# Swapping interface residues in a nanobody against a CB domain protein

The target is a core-binding (CB) domain-containing protein from Hyphomicrobiales.

Target sequence: MNQLATLSIYPAPVLVTAAGERAAYRFLEFFTAQIRNPNTRRAYAEAVGDFCSWMEARGLPSIAAVGSIHIAAYVEELGHTHSAPTVKQRLAAIRMMFN

Starting nanobody, numbered sequentially like the target: EVQLVESGGGLVQTGDSLRLSCAASGSFSSLYDMAWFRQAPGKQRELVARVLFADITDYADFAKVRFTISRDTAKQTVYLQMSSLRPEDTAVYYCAVKVAGTYYWGQGTQVTVSS

Every structure here is a prediction, and every outcome is inferred from those structures without any measurement.

## CDR2 and the neighboring loops

The first variant, Arg50→Lys + Leu52→Gln, is expected to reduce affinity relative to the starting design, our baseline. In that design, binder Arg50 forms a salt bridge with target Glu46, while binder Leu52 rests against target Arg42 and Ala45. Lysine keeps the charge but loses arginine's reach and forked hydrogen-bonding tip, and glutamine makes a nonpolar contact polar. The variant has no reliable modelled pose, so either could be responsible.

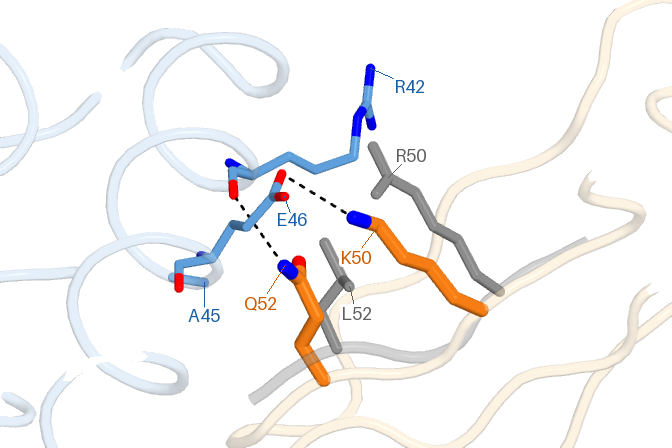
Arg50→Lys + Leu52→Gln near target Arg42, Ala45 and Glu46, with old side chains in gray, new ones in orange and target residues in blue. Each close-up shows one of several predicted models, with close polar atoms joined by dashes; some don't hold up in repeat predictions, and the text doesn't count them.

With Asp33→Arg + Ile56→Val, affinity is expected to fall sharply. Binder Asp33 sits near the like charge of target Glu46, so reversing it looks sensible on paper. However, arginine is bulky and would add to the positive charge of binder Arg50 and Lys98. Valine trims a carbon from Ile56, which contacts target Phe31, Arg41, Arg42 and Ala45. No dependable pose emerges to show what matters.

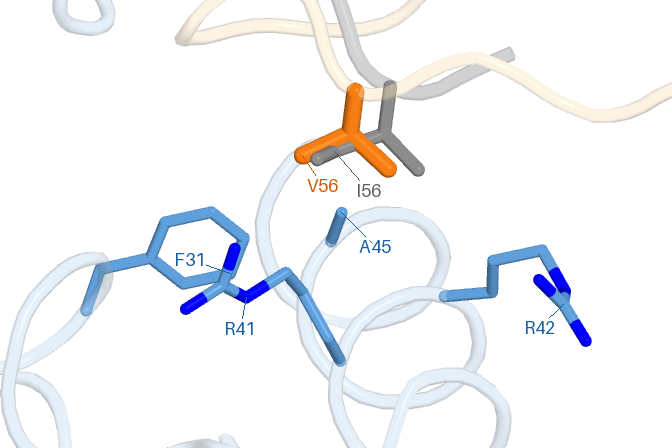
Ile56→Val beside target Phe31, Arg41, Arg42 and Ala45.

Arg50→Gly + Gly101→Ile is expected to reduce affinity substantially. Glycine removes the side chain that pairs with target Glu46. In CDR3, binder Gly101 hydrogen-bonds through its backbone to target Asp50, and a branched isoleucine could restrict the shape that bond needs. Both explanations are inferences, since the variant's placement is uncertain.

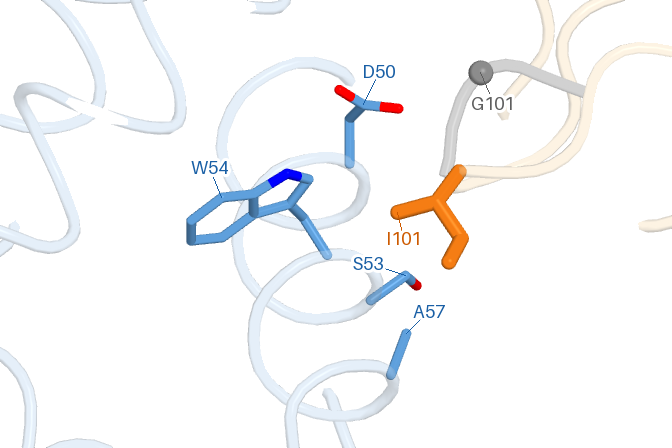
Gly101→Ile with target Asp50, Ser53, Trp54 and Ala57.

Ile56→Asp + Val99→Thr brings a large expected loss of affinity. Aspartate might seem suited to target Arg41 and Arg42, but binder Ile56 also covers target Phe31 and Ala45, where a charge would be costly to bury. Binder Val99 only grazes target Ser53, and threonine is similar in shape. The aspartate is the likelier problem, though there is no trustworthy complex to check.

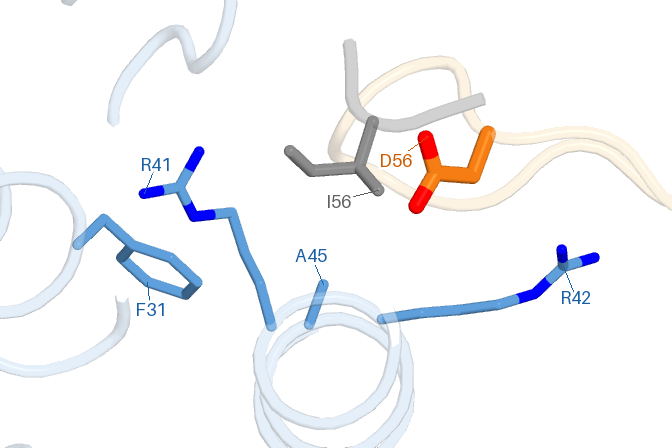
Ile56→Asp among target Phe31, Arg41, Arg42 and Ala45.

For Phe53→Asp + Asp58→His, the expectation is much lower affinity. Binder Phe53 occupies a hydrophobic patch made of target Pro13, Phe27, Phe31, Ala45 and Val48, which a small, charged aspartate would cover poorly. Histidine also removes the binder's negative charge beside target Arg42. The model cannot place this variant with confidence, but losing the ring is a plausible main cause.

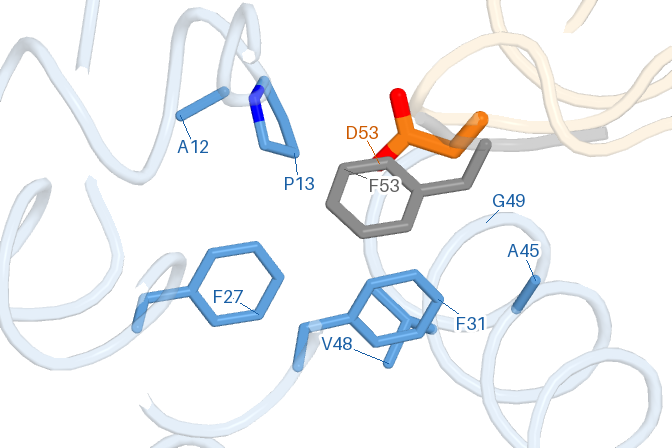
Phe53→Asp, overlaid on the baseline pose, with target Pro13, Phe27, Phe31, Ala45 and Val48.

## CDR1 and CDR3 along the target's acidic helix

Tyr32→Arg + Arg50→Lys is expected to reduce affinity. Binder Tyr32 lies across target Pro13, Gly49, Cys52, Ser53 and Glu56 and hydrogen-bonds to that glutamate. Arginine could complement the acid, but probably replaces the broad ring poorly. The binding arrangement is unresolved, and Arg50→Lys again has a partner swap, so its own effect remains unknown.

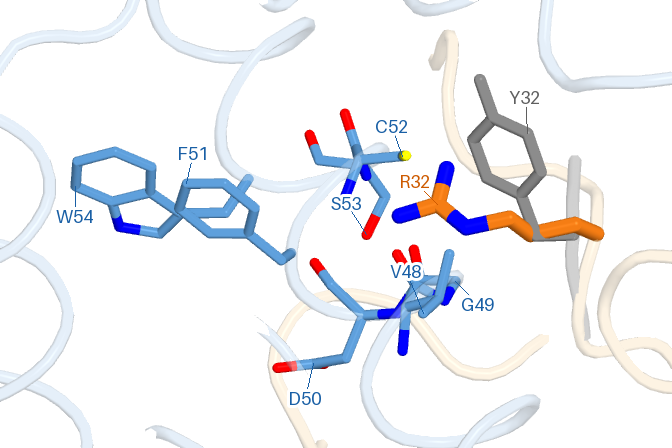
Tyr32→Arg, superposed on the baseline pose, near target Gly49, Cys52 and Ser53.

A steep drop in affinity is expected from Tyr32→Arg + Lys98→Glu. Besides losing the tyrosine, this variant reverses the charge of binder Lys98, which forms a salt bridge with target Glu46 while sitting near target Arg90. Glutamate could relieve repulsion from the arginine, but would put acid against acid at Glu46. That looks like a poor trade, although no clear pose supports the reading.

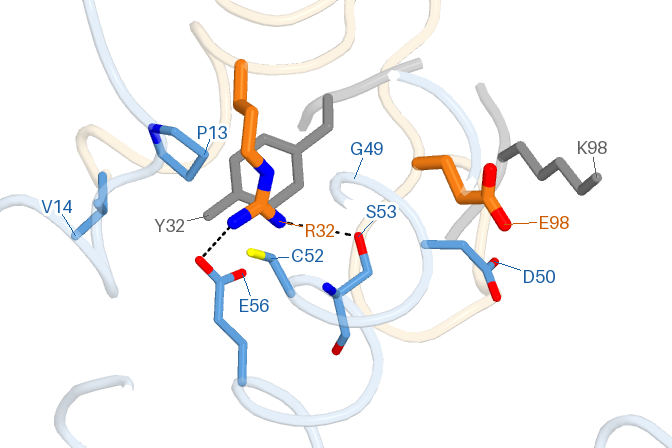
Tyr32→Arg + Lys98→Glu with target Pro13, Gly49, Asp50, Cys52, Ser53 and Glu56.

Arg50→Gly + Gly101→Pro is also expected to reduce affinity greatly. The binder again gives up a salt bridge to target Glu46. Proline stiffens CDR3 and has no backbone NH, which could disrupt the hydrogen bond to target Asp50. The pose is uncertain, and because both Arg50→Gly variants also replace Gly101, the two positions cannot be judged separately.

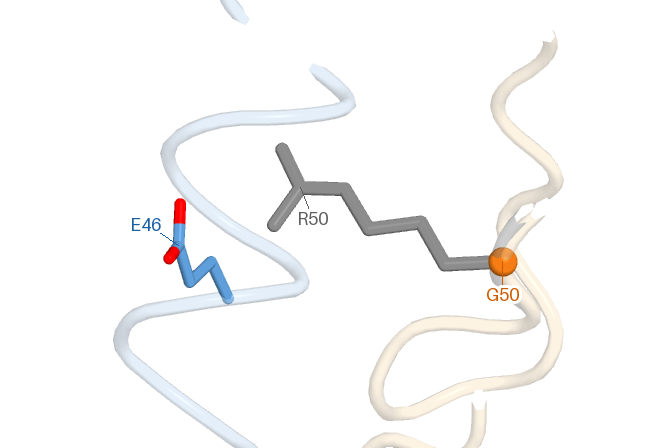
Arg50→Gly, placed on the baseline pose, opposite target Glu46.

Combining Asp33→Pro + Ala100→Leu is expected to cost a great deal of affinity. Proline removes the unfavorable charge near target Glu46, but constrains the backbone right beside binder Tyr32. Leucine adds bulk where the backbone of binder Ala100 hydrogen-bonds to target Ser53. Without a credible pose, this result alone cannot separate them.

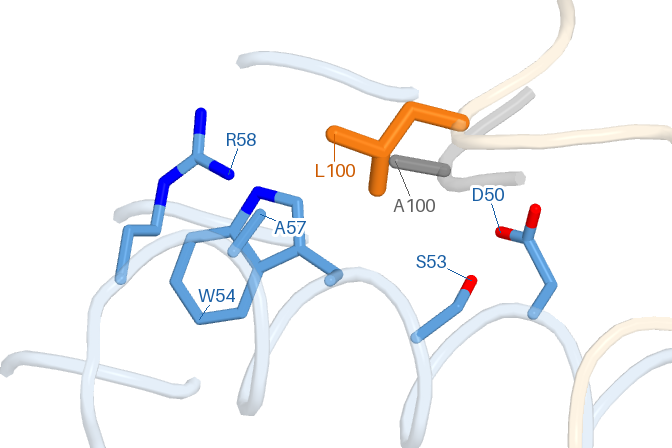
Ala100→Leu, laid over the baseline pose, near target Asp50, Ser53, Trp54 and Ala57.

## The CDR2 tip beside target Phe31

Leu52→His + Ala54→Val is expected to leave affinity far lower. Histidine puts a polar, rigid ring where binder Leu52 meets target Arg42 and Ala45. Valine keeps the nonpolar character of binder Ala54, which touches target Phe31, but branches close to the backbone and may strain the turn. Both are conjectures, as the variant finds no convincing placement.

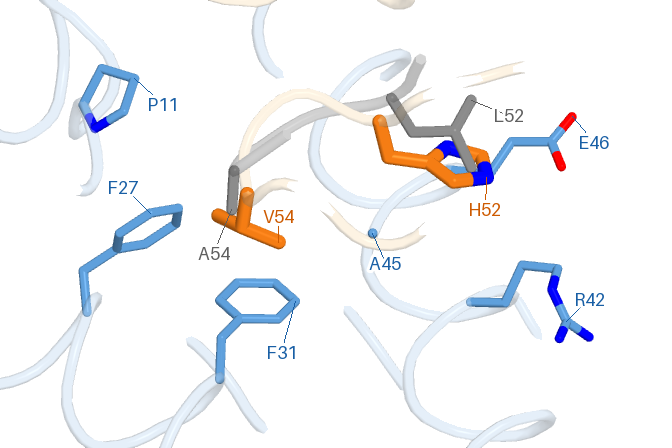
Leu52→His + Ala54→Val near target Phe27, Phe31, Arg42, Ala45 and Glu46.

The expected effect of Ala54→Glu + Val99→Ile is a major reduction in affinity. Glutamate brings a charge up to the ring of target Phe31, while isoleucine only modestly enlarges a binder residue at the fringe of target Ser53. The charge seems the more likely cause, though the complex is too uncertain to tell. The baseline is still the starting design.

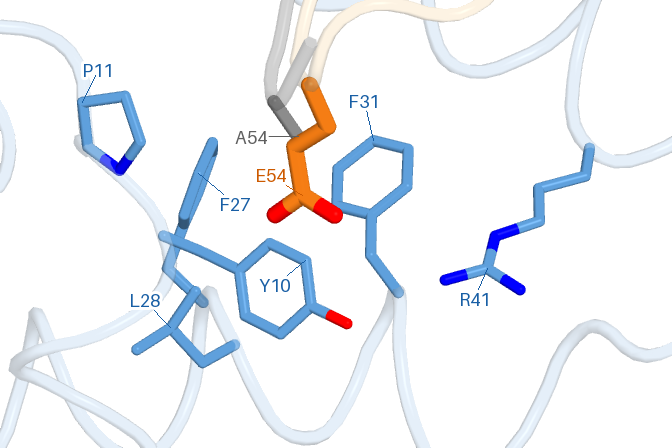
Ala54→Glu with target Tyr10, Phe27, Leu28, Phe31 and Arg41.

## The rim around target Trp54 and Glu56

Ser30→Asn + Ala100→Leu is expected to enhance affinity, and becomes the new baseline. Binder Ser30 only brushes target Val14 and Glu56, whereas Asn30 hydrogen-bonds to Glu56 through both backbone and side chain. Binder Leu100 trades alanine's backbone bond to target Ser53 for packing against Ser53 and Trp54, whose ring suits a larger nonpolar partner.

The neighbors adjust too. Binder Ser29 gains a backbone bond to target Glu56 and binder Leu52 reaches target Glu46, while binder Tyr32 loses its hold on Glu56 and binder Ile56 leaves target Arg42. Neither swap can take sole credit, but leucine is evidently tolerated, which casts suspicion on the proline in Asp33→Pro + Ala100→Leu.

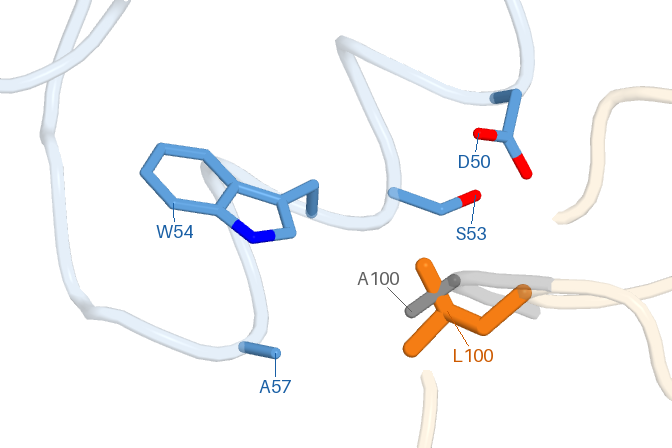
Ala100→Leu beside target Asp50, Ser53, Trp54 and Ala57.

From this baseline, Asp58→Glu + Leu100→Asn is expected to reduce affinity. Binder Asp58 has a salt bridge with target Arg42 here; the longer glutamate still touches Arg42, but loses the bridge and approaches the like charge of target Glu46. Binder Asn100 merely skims the surface around target Ser53 and Trp54. Binder Tyr32 recovers its bond to target Glu56 as binder Ser29 loses its own. Weaker packing and new repulsion could both contribute, and neither swap is kept.

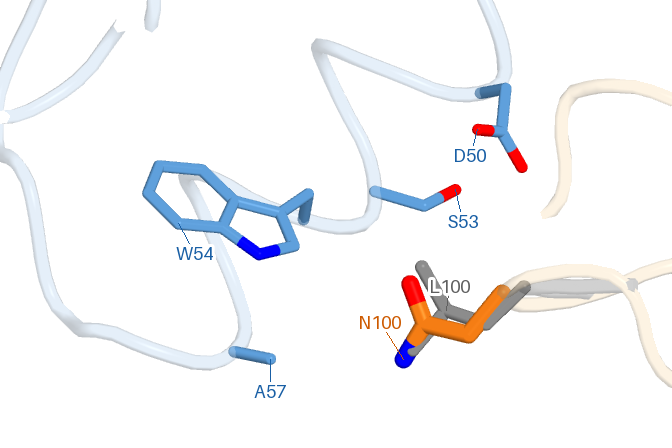
Leu100→Asn with target Asp50, Ser53, Trp54 and Ala57.

Asn30→His + Asp58→Gly is expected to leave affinity about the same, so the baseline stands. Binder His30 preserves both kinds of hydrogen bond to target Glu56, while binder Gly58 gives up the salt bridge and hardly reaches target Arg42. Binder Tyr32 and Phe53 shift from target Pro13 toward Tyr25, Phe53 also leaves target Phe27, and binder Asp33 comes near target Glu46. The bridge to Arg42 therefore seems dispensable, unless other changes compensate.

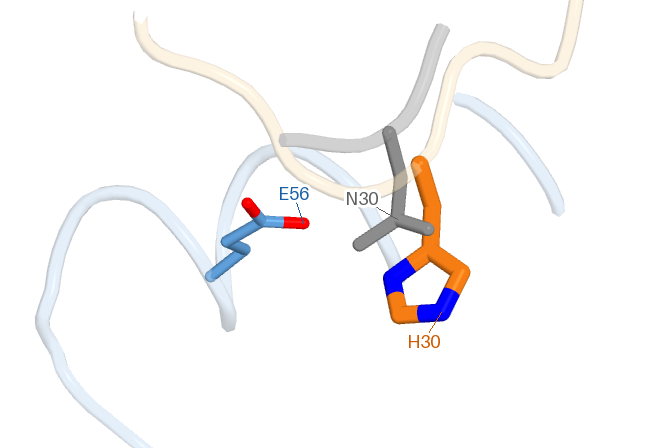
Asn30→His next to target Glu56.

## The surfaces around target Phe31 and Glu46

With Ala54→Leu + Ile56→Val, the expectation is enhanced affinity, and both swaps are carried forward. In the baseline, binder Ala54 makes only a glancing contact with target Tyr10. Leucine extends onto target Ala12, Leu28 and Phe31, and binder Val56 keeps isoleucine's contacts with target Arg41 and Ala45 while adding Phe31. Together they plausibly cover more hydrophobic surface. Valine's acceptance here also suggests that arginine was the trouble in Asp33→Arg + Ile56→Val, although the background differs.

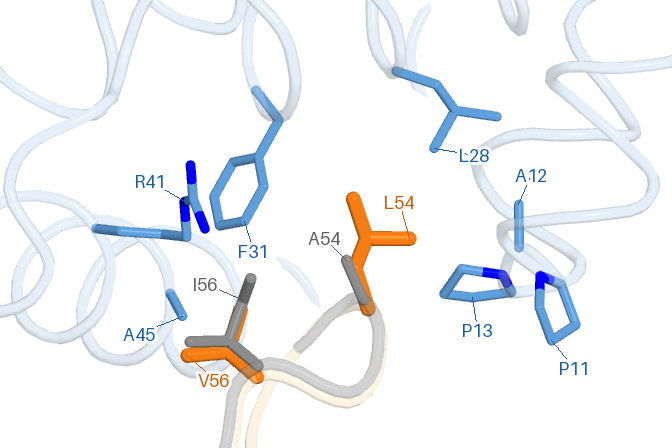
Ala54→Leu + Ile56→Val with target Ala12, Leu28, Phe31, Arg41 and Ala45.

Asp33→Asn + Val99→Gln is expected to enhance affinity and is kept. Binder Asp33 has no consistent target contact in the baseline, and Asn33 only just reaches target Glu46. Binder Gln99 lightly touches target Asp50 and Ser53, where valine grazes just Ser53. These contacts do not explain the gain, though removing a negative charge near an acidic surface may help.

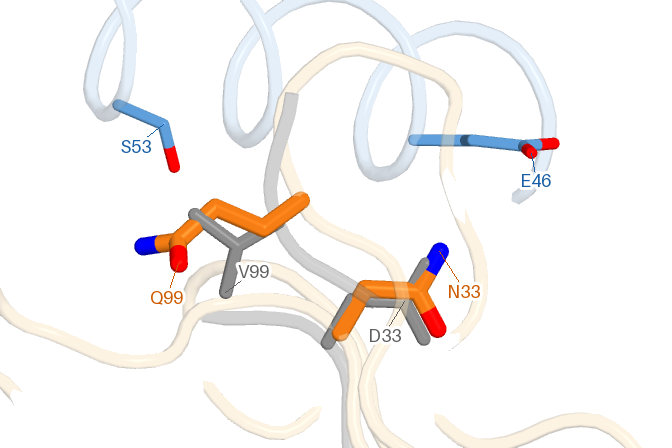
Asp33→Asn + Val99→Gln near target Glu46 and Ser53.

## What this target wants from a binder

The best design carries Ser30→Asn + Asp33→Asn + Ala54→Leu + Ile56→Val + Val99→Gln + Ala100→Leu. Its expected affinity is far above that of the start, with moderate confidence in the modelled interface.

Final sequence: EVQLVESGGGLVQTGDSLRLSCAASGSFSNLYNMAWFRQAPGKQRELVARVLFLDVTDYADFAKVRFTISRDTAKQTVYLQMSSLRPEDTAVYYCAVKQLGTYYWGQGTQVTVSS

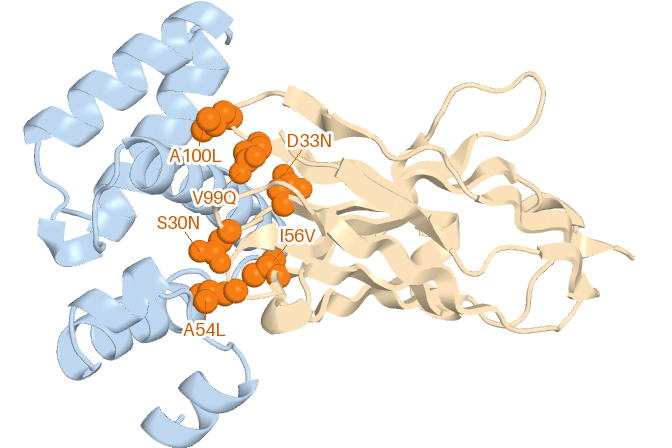
The final complex, with the target in pale blue, the binder in pale orange and side chains that differ from the start as orange spheres.

The predictions favor a hydrophobic CDR2. Binder Phe53 sits among target Pro13, Phe27, Phe31, Ala45 and Val48, with binder Leu54 and Val56 extending the cover around Phe31 and binder Leu52 lying against target Arg42, Ala45 and Glu46.

Along the acidic helix, they favor keeping binder Arg50 and Lys98 paired with target Glu46, and binder Tyr32 spread over the stretch from target Gly49 to Glu56. Binder position 30 suits a hydrogen-bonding residue such as asparagine, or possibly histidine, facing target Glu56. Binder position 100 suits leucine against target Trp54, and in the final model its backbone also bonds to target Asp50. Neutral amides fit binder positions 33 and 99, while the salt bridge from binder Asp58 appears less important.

The predictions argue against acids at binder positions 53, 54, 56 and 98, polar replacements for Leu52 or Leu100, arginine at 32, arginine or proline at 33, and replacing Arg50 or Gly101. Every swap comes as part of a pair, so these preferences are best supported as combinations.